# Designing a nanobody against an actinomycete DUF6457 protein

The target, a DUF6457 domain-containing protein from Actinomycetes: MSENDEILQDWARRLAERLGVPLEQVPVDDILGLAGVAAHQVIRPAAPLTTYLVGFAAGLSVAGGEGGDRPGPAMELYAEAARRLAHRVAAEREAGESTS

The starting nanobody, numbered sequentially along its chain: QVQLVESGGGLVQAGGSLRLSCAASGRTDSIIIIGWFRQAPGKERDIVAAILVREDYMYYADSVKGRFTISRDNAKNTVYLQMNSLKPEDTAVYYCNAVAVDLRLRGRLKSWGQGTQVTVSS

Co-folded model of the target and the binder:
């Protein structure tokens, strides 16, 4: 594990604790992967926007008294939706460039 | 606005199989996620499997991977959970659940069925 990875894991753990987020392990690599997809397929600033919206949607699934949802599975579902939308946007942009 | 009705529960011996059905009615075109949760006595309701409808992506909890299969019949607006190699720890009330989005109202709605009992005996 690189020095940067250790810093990021420690930061995520400290921040989750400070905010009262009850995750045993923050899925840093999954979050970075999602951010990368958004940055590359949509636009660089979409990365923080996408991770925010996915986290918010997962939080709503868990907190709203909806029962049974856990942060991990909820995150997985909403992150997958976001990744597929990002790829569709990229494909539509490429198709428009090819036809115009 | 979405109504969900489960069926197919029952009593089965360990190692057996059951197939649960969830019939959806109402504004089913607004559903983005549909799936199955279960609740054993004294435990919290927990996700079993789900479909990300538009993406046709299937999620499974680790405890059921390889044993359970979720599928959907769009023509009948019905979701199935095929449960194979059942274990006593699979005993629970199984609930169908759907998440729908109303873009006009910018609302998110989660709907639950009444549940169907699955009992797996040793």
């Amino acid at each position: 594990m690189s020095e940067n990875d250790e810093i990021l894991q420690d930061w995520a753990r400290r921040l989750a604790e400070r905010l009262g987020v009850p995750l045993e392990q923050v899925p840093v690599d999954d979050i970075l992967g999602l951010a990368g997809v958004a940055a590359h397929q949509v636009i660089r600033p979409a990365a923080p926007l996408t991770t925010y919206l996915v986290g918010f949607a997962a939080g709503l699934s868990v907190a709203g008294g909806e029962g049974g949802d856990r942060p991990g599975p909820a995150m997985e579902l909403y992150a997958e939706a976001a990744r597929r939308l990002a790829h569709r946007v990229a494909a539509e942009r490429e198709a428009g460039e090819s036809t115009s | 606005q979405v109504q969900l009705v489960e069926s197919g529960g029952g009593l089965v011996q360990a190692g057996g199989s059951l197939r649960l059905s969830c019939a959806a009615s109402g504004r089913t075109d607004s559903i983005i996620i549909i799936g199955w949760f279960r609740q054993a006595p004294g435990k919290e309701r927990d996700i079993v499997a789900a479909i990300l409808v538009r993406e046709d992506y299937m999620y499974y909890a680790d405890s059921v991977k390889g044993r359970f299969t979720i599928s959907r019949d769009n023509a009948k607006n019905t979701v199935y959970l095929q449960m194979n190699s059942l274990k006593p720890e699979d005993t629970a009330v199984y609930y169908c659940n759907a998440v729908a989005v109303d873009l006009r109202l910018r609302g998110r709605l989660k709907s639950w069925g009444q549940g169907t009992q699955v009992t797996v005996s040793s």

The site comprises target helical residues from A57 to G64 and from P73 to R88, linked by a glycine-rich loop. The nanobody's framework meets that loop, CDR2 lies along target P73 to R84, and CDR1 and CDR3 reach target Y78.

Nothing here is measured: every structure and outcome is a prediction. Changes are always to the binder, and each design is compared with the best so far, the reference.

## V99D, R106G and R108I

With V99D, R106G and R108I in CDR3, the design outperforms the start in silico. V99 only grazes target Y78, whereas D99 hydrogen-bonds to both S61 and Y78. I108 gives up the arginine's hydrogen bond to Y78 and nestles against target A57, L60 and Y78. Position 106 has no lasting contact either way.

Although binder K110 loses its salt bridge to target D69, pairing polar with polar and nonpolar with nonpolar plausibly pays. All three changes enter the reference, with the credit undivided.

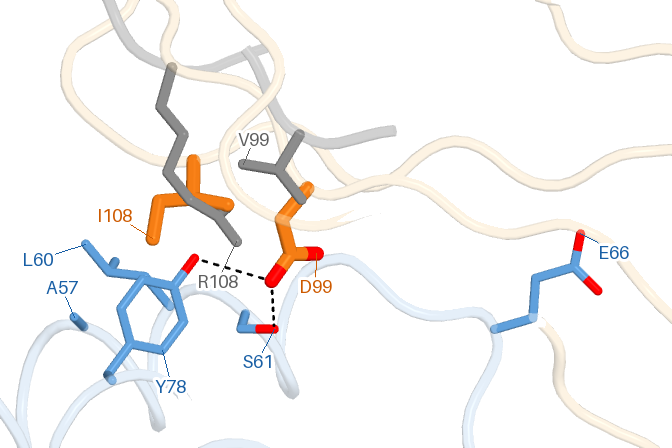
R108I and V99D, old side chains gray and new ones orange, with target A57, L60, S61 and Y78 in blue. In every panel, a dashed line is a polar contact in that particular model; only those that persist from model to model count as bonds in the text.

## D99E, I108V and K110L

Combining D99E, I108V and K110L underperforms badly in silico. Glutamate lengthens the hydrogen-bonding side chain, valine shrinks the hydrophobic one, and leucine replaces a lysine lying against target S61, G64 and G65. The nanobody cannot be placed reliably, so the cause stays open.

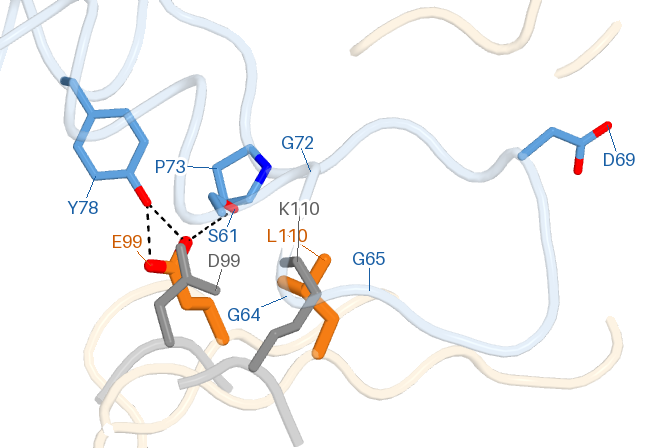
K110L and D99E with target S61, G64, G65, D69 and Y78.

## L52E

L52E, in CDR2, is predicted to bind more weakly. Leucine rests against target E80 and A81; glutamate keeps only A81. A carboxylate probably suits this spot poorly, offering less nonpolar surface and facing the like charge of E80.

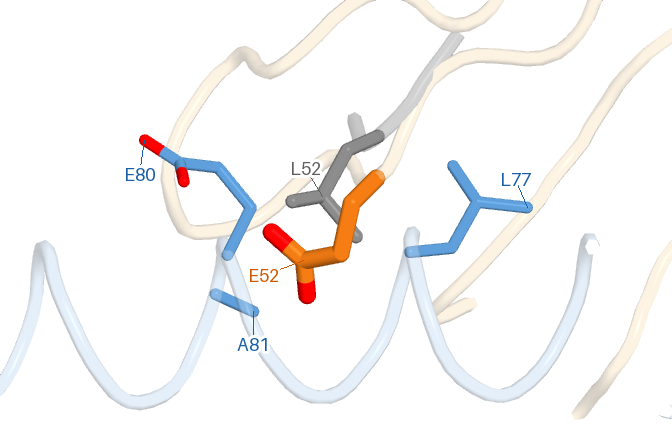
L52E beside target L77, E80 and A81.

## E55Y, Y57R and K110N

E55Y, Y57R and K110N together are predicted to bind far more weakly. In the reference, E55 meets target A81 and R84, Y57 covers L77, E80 and R84, and K110 lies at the start of the target loop. All three contact points change at once, and no dependable binding mode emerges.

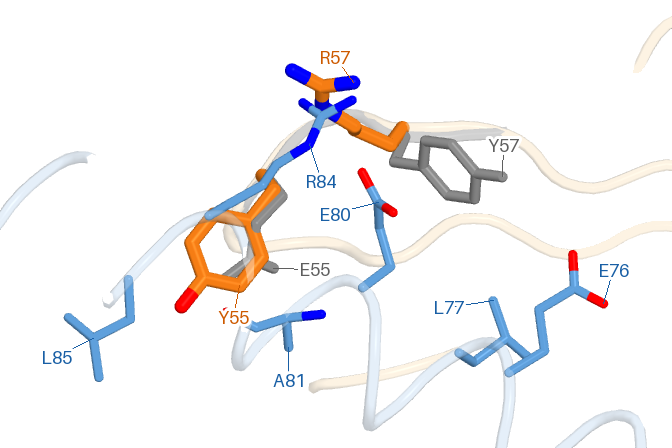
Y57R and E55Y laid onto the earlier design's pose, near target L77, E80, A81 and R84.

## D56G

D56G outperforms the reference in silico and is carried forward. Neither residue holds a contact with the target, but binder L52 now reaches target L77, while I108 slips off A57. Glycine's backbone freedom may help CDR2 settle, or shedding a charge may help near an acidic surface; the contacts do not decide.

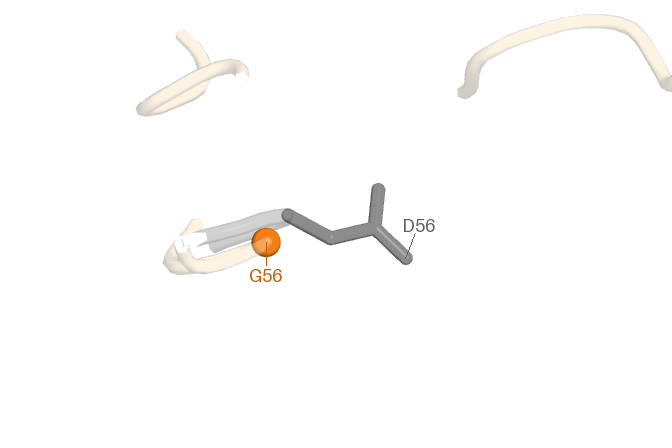
D56G, with no target residue close enough to draw.

## I34M

I34M, in CDR1, leaves predicted binding about the same. Both side chains are hydrophobic and neither engages the target, so the reference keeps isoleucine.

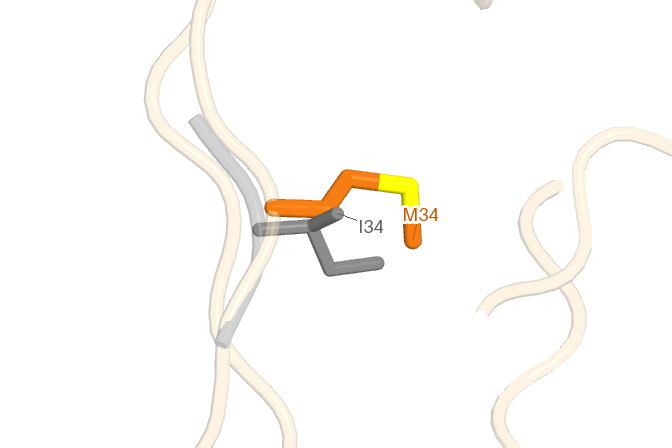
I34M, with no target residue near enough to show.

## A100S, V101P and G107T

The design carrying A100S, V101P and G107T is predicted to bind more tightly and becomes the reference. Positions 100 and 101 stay off the target, and 107 only brushes target L60 before and after. Elsewhere, binder I108 regains target A57 and F37 meets D69, while K110 loses some packing against S61. Proline and threonine may stiffen CDR3 usefully, but direct contacts do not explain the gain.

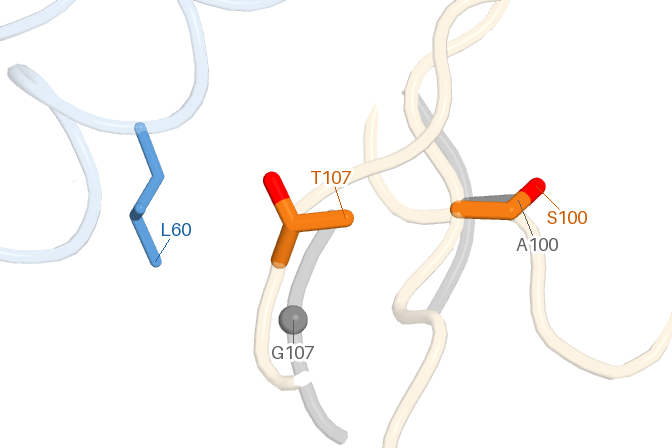
G107T and A100S with target L60.

## L52D, R54N and K110G

With L52D, R54N and K110G, predicted binding is much weaker. R54N removes a positive charge close to target R88, which might be expected to help. But L52D puts an acid where leucine covers target L77, E80 and A81, and K110G deletes a side chain that here bonds to S61 and pairs with D69. Those losses may dominate, though there is no trustworthy complex to inspect.

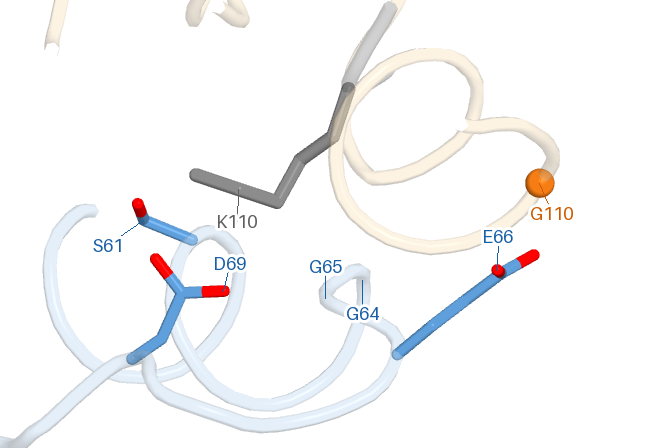
K110G laid onto the earlier design's pose, near target S61, G64, G65 and D69.

## L103R

L103R performs on a par with the reference in silico and is not kept. This CDR3 position has no persistent target contact, which probably explains why it tolerates a charge.

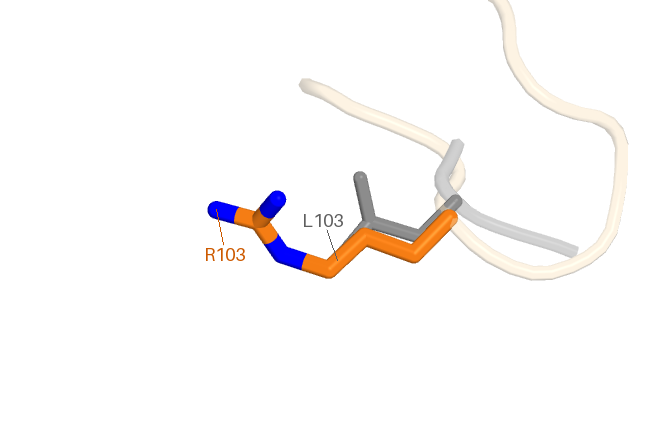
L103R, with no target residue within drawing range.

## Y59E

Y59E alone underperforms by a wide margin in silico. The tyrosine spans target P73, E76 and L77; glutamate loses that packing and sets its negative charge beside E76. Neighboring binder Y57 also loses its hold on E76. Lost aromatic surface and repulsion probably both contribute.

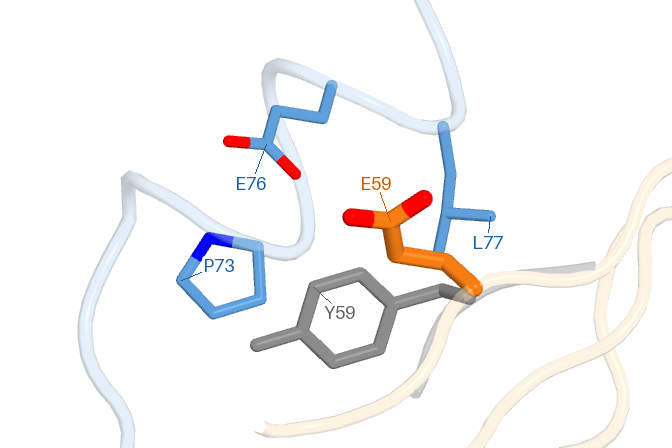
Y59E facing target P73, E76 and L77.

## L52I, Y57E and I108D

Predicted binding is far weaker with L52I, Y57E and I108D, and the model finds no convincing placement. Y57E trades a ring that hydrogen-bonds to target E76 for an acid near E76 and E80. I108D brings charge to the nonpolar patch at target A57, L60 and Y78. Either could be costly, so the milder L52I cannot be judged.

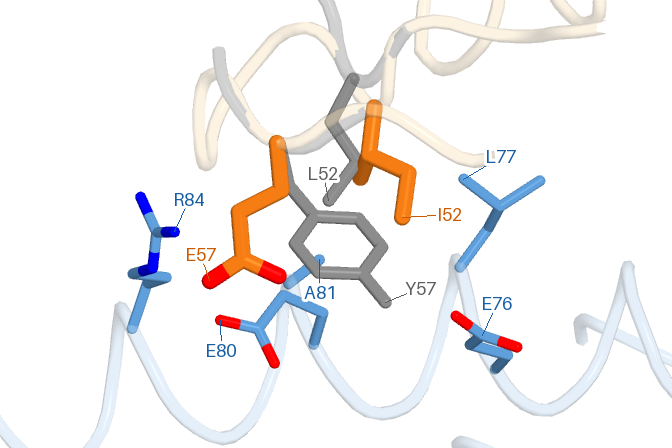
Y57E and L52I laid onto the earlier design's pose, near target E76, L77, E80 and A81.

## D99I, L103R and G106R

D99I, L103R and G106R give a design that underperforms in silico. Isoleucine cannot replace the aspartate's hydrogen bonds to target S61 and Y78, and binder I32 and I108 both lose Y78. Neither arginine engages the target. Since L103R alone is neutral, D99I is the likeliest cause, although G106R may contribute.

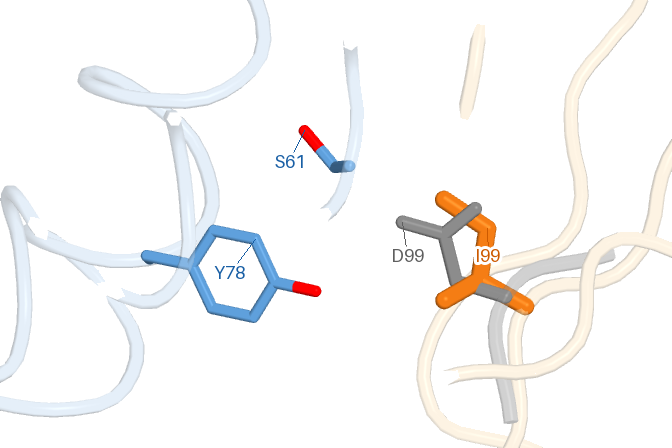
D99I with target S61 and Y78.

## D99V, T107G and I108Q

The combination of D99V, T107G and I108Q is predicted to bind much more weakly. V99 lacks the aspartate's hydrogen bonds, and binder I32 again leaves target Y78. Position 107 still just skims L60. Q108 keeps L60 and hydrogen-bonds to Y78 and the backbone of A57 and S61, but these bonds apparently do not make up for what the design loses.

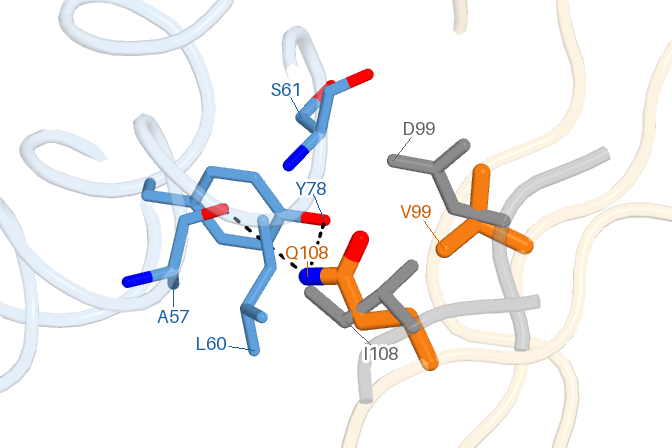
I108Q and D99V with target A57, L60, S61 and Y78.

## I34M

On the current reference, I34M again makes no appreciable difference in silico. Position 34 still sits outside the interface, and isoleucine stays.

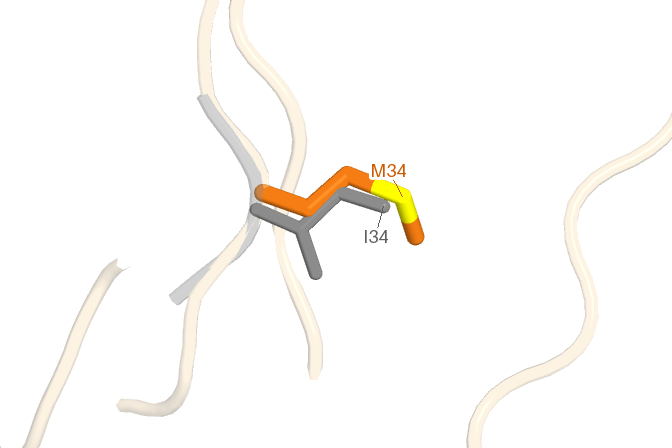
I34M, with no target residue close enough to appear.

## G56D, T107R and I108Q

G56D, T107R and I108Q together underperform in silico. D56 and R107 make no lasting target contact. Q108 keeps target L60 and hydrogen-bonds to Y78, but no longer rests against A57. Binder E55 gains a salt bridge to target R88 while leaving A81. Reversing the favorable D56G could itself account for the decline, so glutamine's share is uncertain.

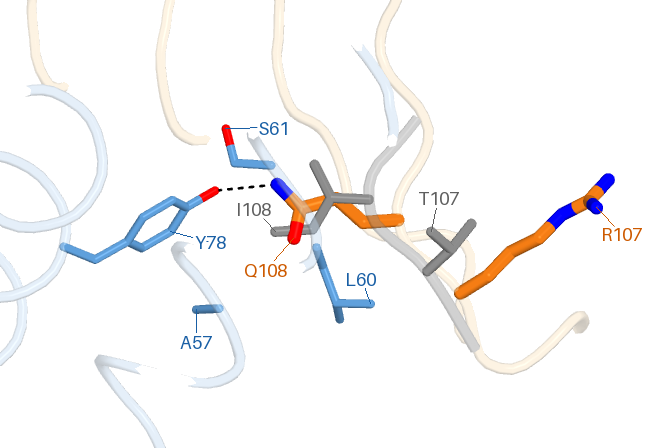
I108Q and T107R with target A57, L60, S61 and Y78.

## E55D, Y59R and D99N

With E55D, Y59R and D99N, the design underperforms severely in silico. D55 forms a salt bridge with target R88 but loses A81 and the backbone hydrogen bond with R84. R59 pairs with target E76 but loses P73. N99, despite its similar size, keeps neither of the aspartate's hydrogen bonds. Exposed salt bridges compete with water and may be poor compensation for a close fit.

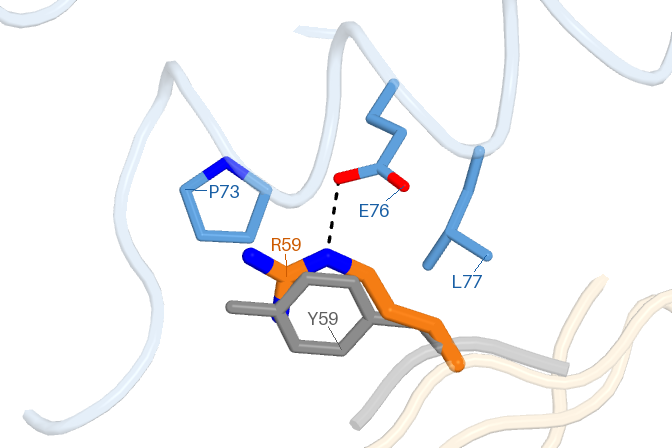
Y59R facing target P73, E76 and L77.

## E55Y, Y57K and Y59L

E55Y, Y57K and Y59L are together predicted to bind far more weakly, with no credible docked arrangement. Both tyrosines covering target P73, E76, L77 and E80 are gone, and a bulky ring replaces the glutamate beside R84. Losing the aromatic pair is a plausible cause, but no change is isolated.

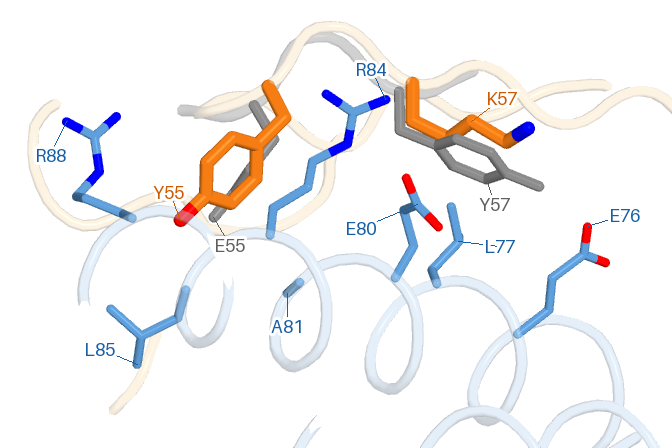
Y57K and E55Y with target E76, L77, E80, A81 and R84.

## The best design

The best design carries D56G, V99D, A100S, V101P, R106G, G107T and R108I: QVQLVESGGGLVQAGGSLRLSCAASGRTDSIIIIGWFRQAPGKERDIVAAILVREGYMYYADSVKGRFTISRDNAKNTVYLQMNSLKPEDTAVYYCNADSPDLRLGTILKSWGQGTQVTVSS

It far outperforms the start in silico, although its modelled interface is only moderately certain.

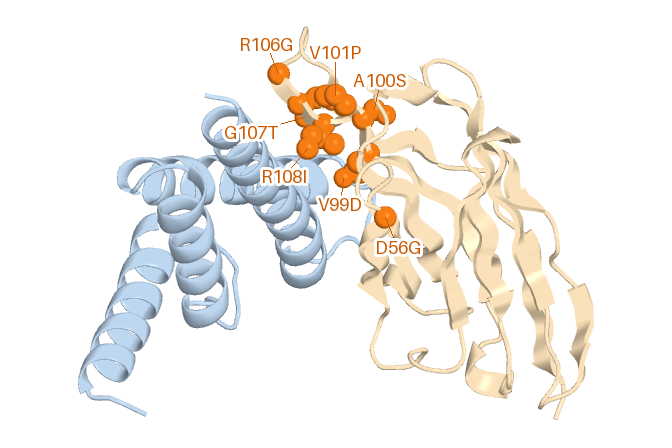
The final complex, target pale blue and binder pale orange, with side chains that differ from the start as orange spheres.

## What this target wants

The predictions favor aromatic and aliphatic cover for the target helix from P73 to A81: binder Y59, Y57 and L52, supported by I33, I47 and A50. Around target Y78, they favor a short hydrogen-bond acceptor, D99, which also reaches S61, and a hydrophobic I108 against A57 and L60, with I32 alongside.

At the edges, the favored design retains E55 by target R84, and K110, F37 and R45 along the target loop. Outside the interface, glycine is preferred to aspartate at 56, while 34 and 103 tolerate the changes tried.

The predictions argue against acids at 52 and 59, near target E80 and E76; these are the clearest warnings because each is tested alone. Designs replacing Y57, D99, I108 or K110 in the reference also fare worse, though always with other changes present. Extra salt bridges or hydrogen bonds do not rescue the designs that give up these side chains.